# Mutational notes on a 75-residue minibinder against a Rho termination factor N-terminal domain-containing protein

The target is a Rho termination factor N-terminal domain-containing protein from unclassified Microbacterium.

Target sequence: MTEQHIVSAAAVKVSIGAAGGNRVAAILRRGDVVPGGVATEQIERLLDRGLIEAVEVADASDDSEAVSIPEGDPSEEWTAKQLDAYAVAKGIDLGSGKNKAEKAAALLAVQQ

Starting minibinder, the first template: PSWRDVAFRTIYLLRREYPGPRYRMNIMFLMILAREAYSRREFLYAVEDSYDDEPGHPEIRRIYRIVIERVRAFN

Structure prediction before any mutation:
Amino acid sequence: MTEQHIVSAAAVKVSIGAAGGNRVAAILRRGDVVPGGVATEQIERLLDRGLIEAVEVADASDDSEAVSIPEGDPSEEWTAKQLDAYAVAKGIDLGSGKNKAEKAAALLAVQQ
Amino acid sequence: PSWRDVAFRTIYLLRREYPGPRYRMNIMFLMILAREAYSRREFLYAVEDSYDDEPGHPEIRRIYRIVIERVRAFN
């Protein structure tokens, strides 16, 4: 899981770039994702003041985006990743603590 | 007058005192905050963060310090 930060204040001004190089100021608005390249010290101050908040996102790495949702209805033959991807696509909250069989049953029940 | 009115008046005067591109980003940021912050606390926290992030720029720090002092003094 990768952690990102979202601006919760009306606006913040951040410095982006390498510590030893040229830095660029950017104004971020409520709901914006804080881009990479902001110094850890500024991120910590913004969090401490409640101006941004941490959100967890699934890694958007190459392997996460490769998951294909199989055709047909969800079943125990699907992997847990496939069942989770189907739930996200349909806007269904499976919660935590479910095994593969429980996920498949929940998705089929919603379709009824 | 509200704390927001105090902020706008202060920023407007600073915009006149600090013309030109060197200060434009900071003045614009302050104007956005004065317009859109939900509360005096949110405004001050955001301005203070930017003040803390400008240690090597005394004129920019002066702009932020004046805004902070004027809005904090509002009762």

Every structure and every outcome below is computed from a modelled interface; none has been measured.

## E54D + N75Q

This candidate carries E54D, in the loop after helix 3, and N75Q, at the C-terminal end. The modelled interaction is essentially unchanged, and the template stays as it was. In the template, binder E54 forms a salt bridge with target K13. D54 keeps the negative charge on a shorter side chain and hardly reaches that lysine, while binder S50 picks up a hydrogen bond to it. Residue 75 has no steady contact with the target in either form. The new S50 contact may offset the weakened one at position 54.

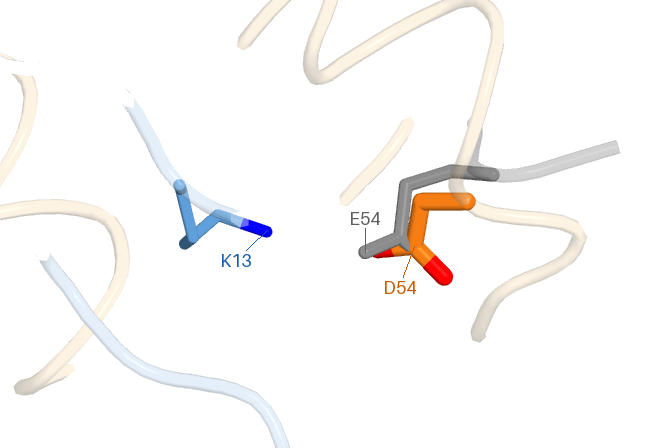
Close-up of E54D near target K13, with the old side chain in gray, the new one in orange and the target residue in blue. Here and below, any dashes link polar atoms that lie close in one sampled model; a bond that most other predictions lack is treated as absent in the text.

## Y45D + E54W

Y45D, on helix 3, is combined with E54W, in the loop that follows it. The modelled interaction gets weaker, so neither mutation is kept. Binder Y45 lies against target R49 in the template; D45 makes only slight contact there and with target L51. At position 54, tryptophan gives up the salt bridge with target K13 and gains little in return. Binder D49 and D53 also lose their hydrogen bonds to target Q42 and S15. Tryptophan has no charge to offer a lysine, which may be part of the cost, but the two mutations cannot be separated.

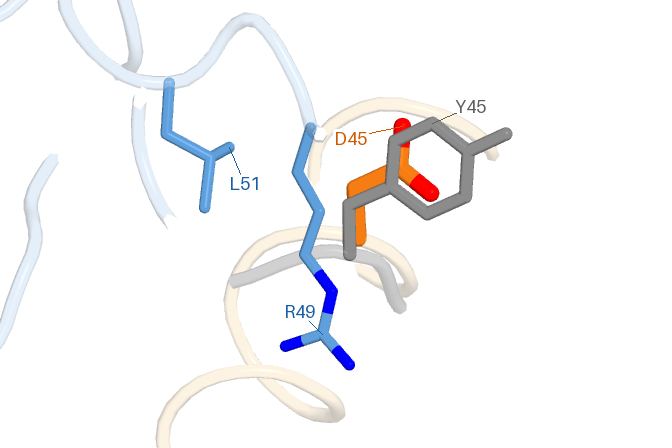
Close-up of Y45D near target R49 and L51.

## E42G + D49M

Both mutations fall on helix 3, and together they make the modelled interaction much weaker. The template is retained. Binder E42 starts with a salt bridge to target R30, a hydrogen bond to the backbone of target A10 and contact with A9; G42 has no side chain to replace any of these. Binder D49 starts with salt bridges to target R45 and R49 and a hydrogen bond to Q42. M49 keeps only nonpolar contact, with R49 and L51. The likely reason is the loss of two negative charges from a surface rich in arginine, though the share of each is unknown.

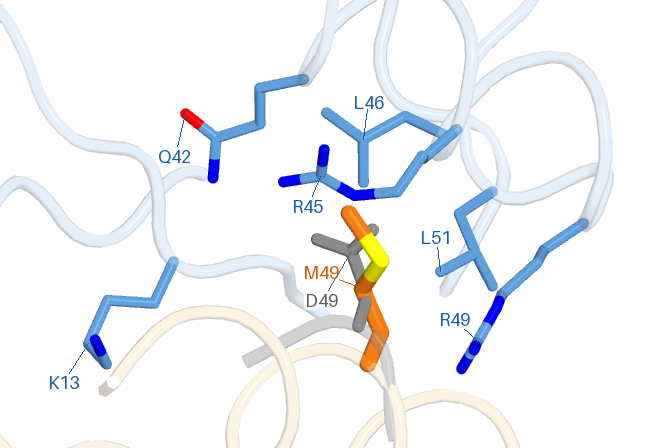
Close-up of D49M among target K13, Q42, R45, L46, R49 and L51.

## E48D + V67A

E48D sits on helix 3 and V67A on helix 4. This candidate has a stronger modelled interaction and becomes the new template, so both mutations are carried forward. Binder E48 has only marginal contact with target R49, whereas D48 rests against it and forms a salt bridge. Residue 67 has no steady target contact before or after. The hydrogen bond from binder N26 to target K13 disappears. The new pairing of opposite charges at R49 is a plausible source of the gain, but an indirect effect of V67A is not ruled out.

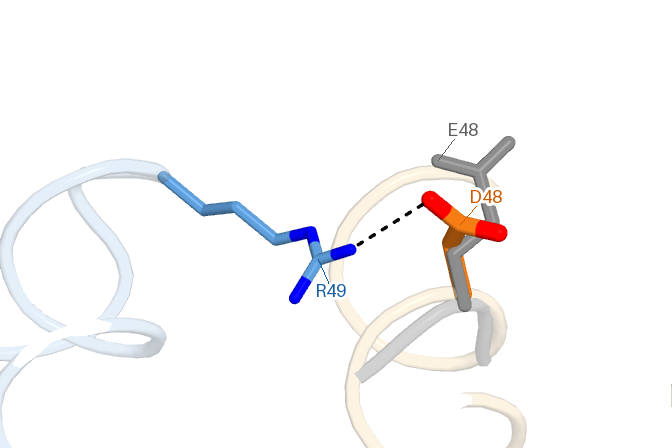
Close-up of E48D beside target R49.

## F29M + D53L

F29M changes the middle of helix 2, and D53L the end of helix 3. The modelled interaction weakens, and the template does not change. M29 touches the same target residues as F29 did: A11, V12, K13 and I27. At position 53, the salt bridge with target R45 gives way to nonpolar contact with K13, V14 and Q42. Binder D52 also loses its contact with R45, although N26 and Y64 gain hydrogen bonds to K13. Exchanging a charge for a greasy side chain beside an arginine may hurt, but the contacts do not settle which mutation matters more.

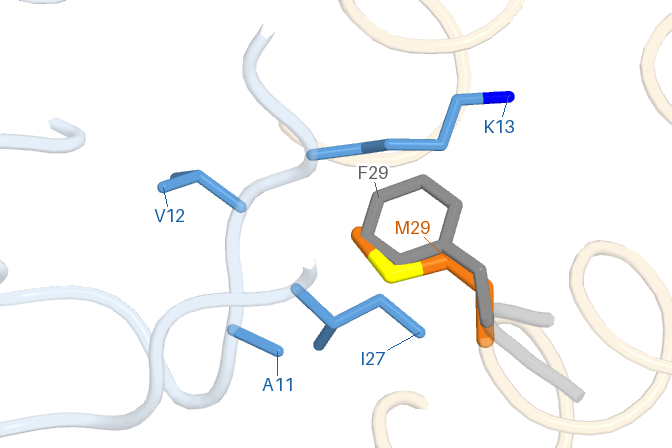
Close-up of F29M against target A11, V12, K13 and I27.

## A46H + D49Q

These two helix 3 mutations leave the modelled interaction much weaker, and the template stands. Binder A46 rests against target L51; H46 turns up against target A9 instead, where binder E42 loses its own contact. Binder D49 has salt bridges to target R45 and R49, of which Q49 keeps only a hydrogen bond and some packing at R49. Several new contacts appear, including a hydrogen bond from Y45 to the backbone of R49, without rescuing the prediction. Glutamine is neutral and cannot form a salt bridge with arginine, which probably accounts for some of the loss.

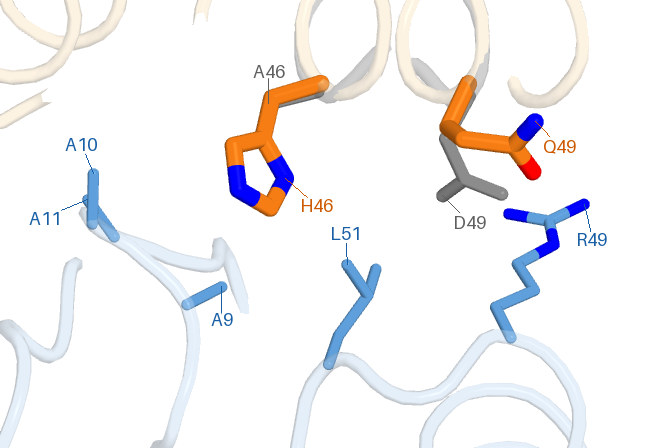
Close-up of A46H and D49Q near target A9, A10, A11, R49 and L51, with the old binder laid onto the new pose.

## L33F + S50T

L33F is on helix 2 and S50T on helix 3. The modelled interaction becomes weaker, and the template is unchanged. F33 keeps the contact with target A11 and adds V12, while T50 makes fuller contact with target K13 than S50 does. The losses are elsewhere: binder M25 comes away from target K13, A25 and I27. The larger phenylalanine may disturb its neighbours on helix 2, which would explain how more contact at the mutated sites accompanies a poorer prediction.

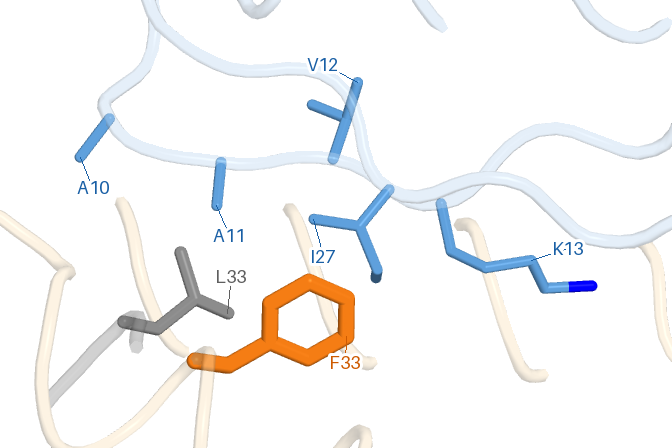
Close-up of L33F near target A10, A11, V12, K13 and I27.

## Y38E + D53K

Here Y38E, in the loop between helices 2 and 3, joins D53K on helix 3. The modelled interaction gets much weaker, and the template is kept. Binder Y38 has a hydrogen bond and packing at target R30; E38 keeps the packing and forms a salt bridge there. At position 53, the salt bridge with target R45 is replaced by a lysine close to that same arginine, and binder D49 loses its own bridge to R45. Repulsion between the two positive charges is the simplest explanation, and it would outweigh whatever E38 gains.

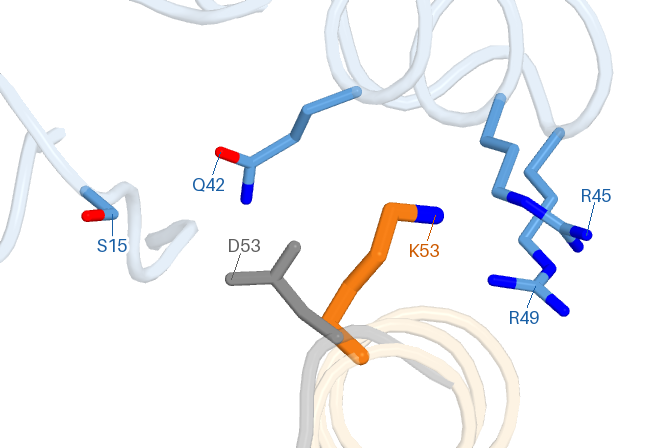
Close-up of D53K near target S15, Q42, R45 and R49.

## F29L + D53M

F29L on helix 2 is paired with D53M on helix 3. The modelled interaction is about the same, so the template remains in place. L29 covers the same target residues as F29: A11, V12, K13 and I27. M53 gives up the salt bridge with target R45 for packing against Q42. Around them, binder M28 gains contact with I27, while D48, D49 and D52 each lose a contact with an arginine. A nonpolar residue at position 53 is therefore tolerated here, or else F29L compensates for it; this pair cannot say which.

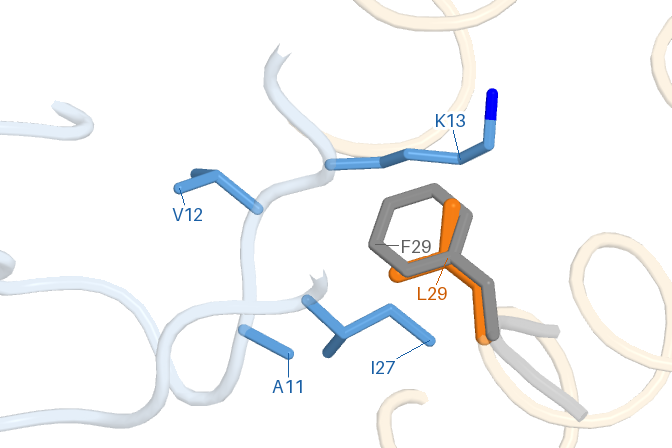
Close-up of F29L against target A11, V12, K13 and I27.

## N26H + Y38R

N26H lies on helix 2 and Y38R in the loop that follows. There is little change in the modelled interaction, and neither mutation is adopted. H26 touches target K13 as slightly as N26 does. R38 stays packed against target R30 but loses tyrosine's hydrogen bond and puts two positive charges near each other. Binder Y64 gains contact with K13. The like charges might be expected to cost something, yet no clear penalty shows, perhaps because the packing at R30 survives.

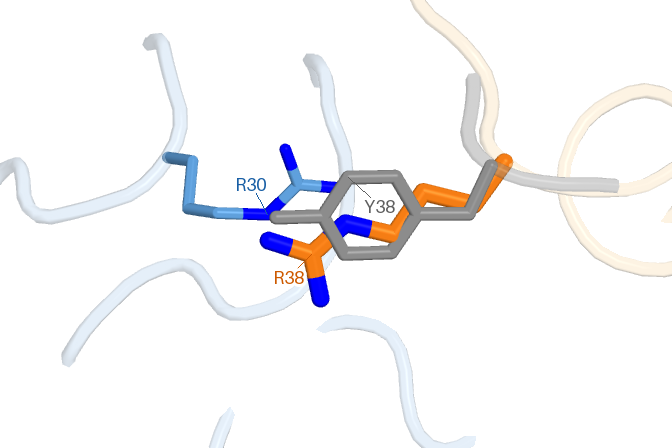
Close-up of Y38R beside target R30.

## Y38R + D49E

Y38R appears again, now with D49E on helix 3. The modelled interaction gets stronger, and this candidate becomes the template with both mutations. R38 behaves as before, packed against target R30 despite the like charge. E49 keeps the salt bridge with target R45, gives up the one with R49, gains a hydrogen bond to Q42 and extends its packing to Q42 and L51. Glutamate's extra length, with the charge preserved, probably helps. Since Y38R made little difference alongside N26H, D49E is the likelier contributor, though it was not tested alone.

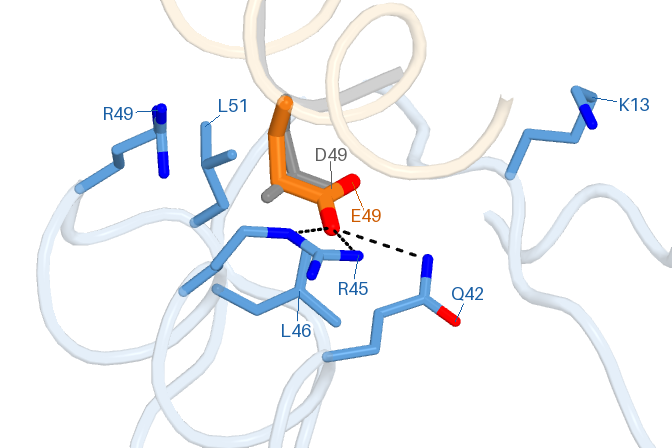
Close-up of D49E among target K13, Q42, R45, L46, R49 and L51.

## A46N + S50T

Both mutations are on helix 3. The modelled interaction becomes much weaker, and the template carries on unaltered. Binder A46 touches target L51; N46 leaves it and forms hydrogen bonds to the backbone of target A10 and A11. Meanwhile binder E42 loses its own hydrogen bond to the A10 backbone and its contact with A9. T50 makes only slight contact with target K13, as S50 does. The larger, polar asparagine appears to gain its bonds at the expense of E42, so A46N is the more likely problem.

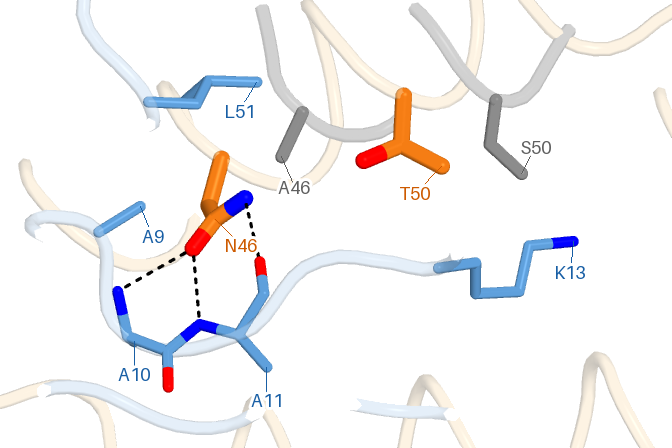
Close-up of A46N and S50T near target A9, A10, A11, K13 and L51.

## L33H + R35F

Both of these mutations are on helix 2, and the modelled interaction gets much weaker. The template is left alone. H33 still meets target A11, adds contact with A10 and forms a hydrogen bond to the A11 backbone. Residue 35 has no steady target contact in either form. Binder D52 and D53 lose packing against target R45 and Q42, while E49 gains a salt bridge with R49. A polar ring may suit this alanine surface less well than leucine, but the contacts do not explain so large a drop, and R35F may contribute indirectly.

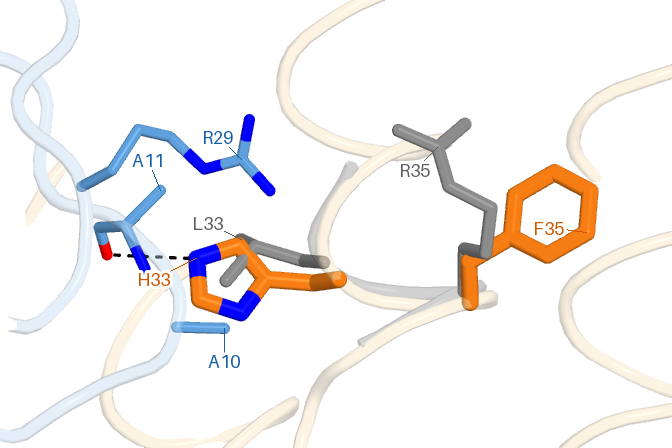
Close-up of L33H and R35F near target A10, A11 and R29.

## A46V + E54D

A46V on helix 3 is tested with E54D in the following loop. The modelled interaction is much weaker, and the template persists. V46 makes only slight contact with target A9, A11 and L51, and binder E42 loses its contact with A9. D54 no longer reaches target K13, so that salt bridge is gone. E54D made little difference in its earlier pairing, which points towards A46V. Valine is only modestly larger than alanine, but even that added bulk may be unwelcome here.

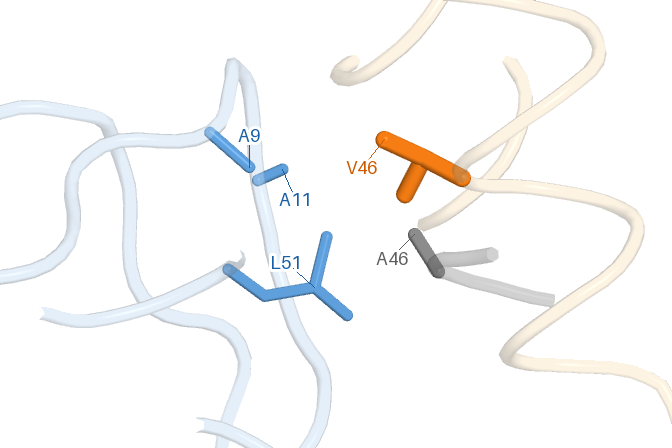
Close-up of A46V near target A9, A11 and L51.

## R38G + Y64F

R38G alters the loop between helices 2 and 3, and Y64F alters helix 4. The modelled interaction holds about level, and R38 and Y64 both stay in the template. G38 has no steady contact with target R30, so the packing and the nearby like charge vanish together. F64 rests against target K13, which Y64 hardly reaches. Either R38 contributes little, or the new contact at K13 makes up for its absence.

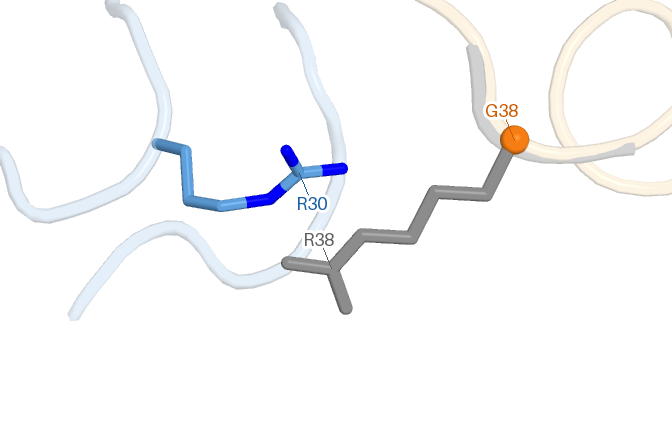
Close-up of R38G near target R30.

## F29L + V47A

F29L returns on helix 2, this time with V47A on helix 3. The modelled interaction gets stronger, and both mutations enter the template. L29 keeps its contact with target A11, V12 and I27 but leaves K13. Residue 47 has no steady target contact before or after. Nearby, binder M28 reaches I27, D48 packs against target R49, and E49 forms a salt bridge with R49. The smaller leucine may let its neighbours settle better, but V47A could also contribute, and the pair does not separate them.

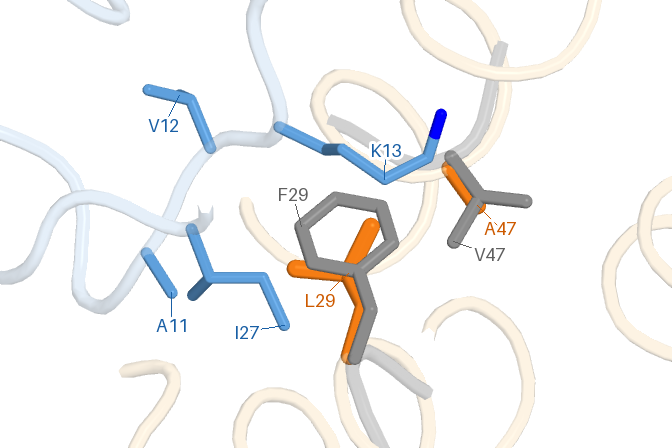
Close-up of F29L and V47A near target A11, V12, K13 and I27.

## The best design

The last template is the best design overall, with a much stronger predicted interaction than the starting minibinder. It carries F29L, Y38R, V47A, E48D, D49E and V67A.

Best minibinder: PSWRDVAFRTIYLLRREYPGPRYRMNIMLLMILAREARSRREFLYAADESYDDEPGHPEIRRIYRIAIERVRAFN

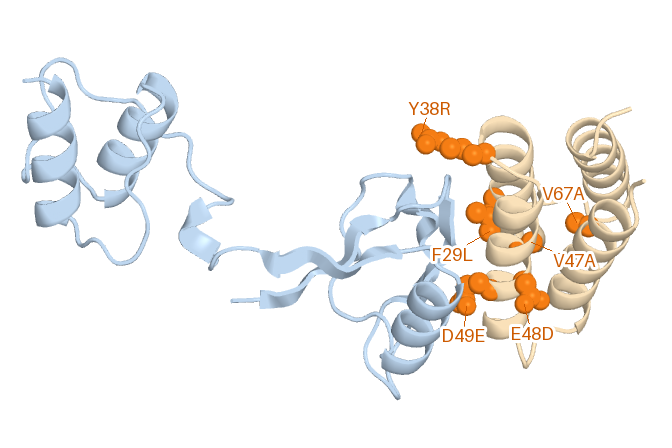
The whole final complex, with the target in pale blue, the binder in pale orange and the side chains that differ from the start as orange spheres.

## What this target wants from a binder

The predictions favor a binder with two faces. Helix 2 supplies a nonpolar face: M25, M28, L29 and L33 cover target A11, V12, A25 and I27. At position 29, leucine appears in a neutral and a stronger candidate, while methionine appears only in a weaker one. At position 33, leucine is preferred over phenylalanine and histidine, although both came with partners.

Helix 3 supplies negative charge for target R30, R45 and R49. Position 49 gives the most consistent lesson: the neutral replacements, methionine and glutamine, accompany large losses, and glutamate accompanies a gain. Aspartate at 48 and glutamate at 42 also look well suited. At position 53, lysine is best avoided beside R45; leucine and methionine gave mixed results. At position 54, an acid can pair with K13, but the length of its side chain seems less critical.

Position 46 favors small alanine, since histidine, asparagine and valine all accompany large losses. Position 38 is more forgiving: tyrosine, arginine and glycine are all compatible with similar predictions. These lessons remain provisional, because every candidate changed two residues at once.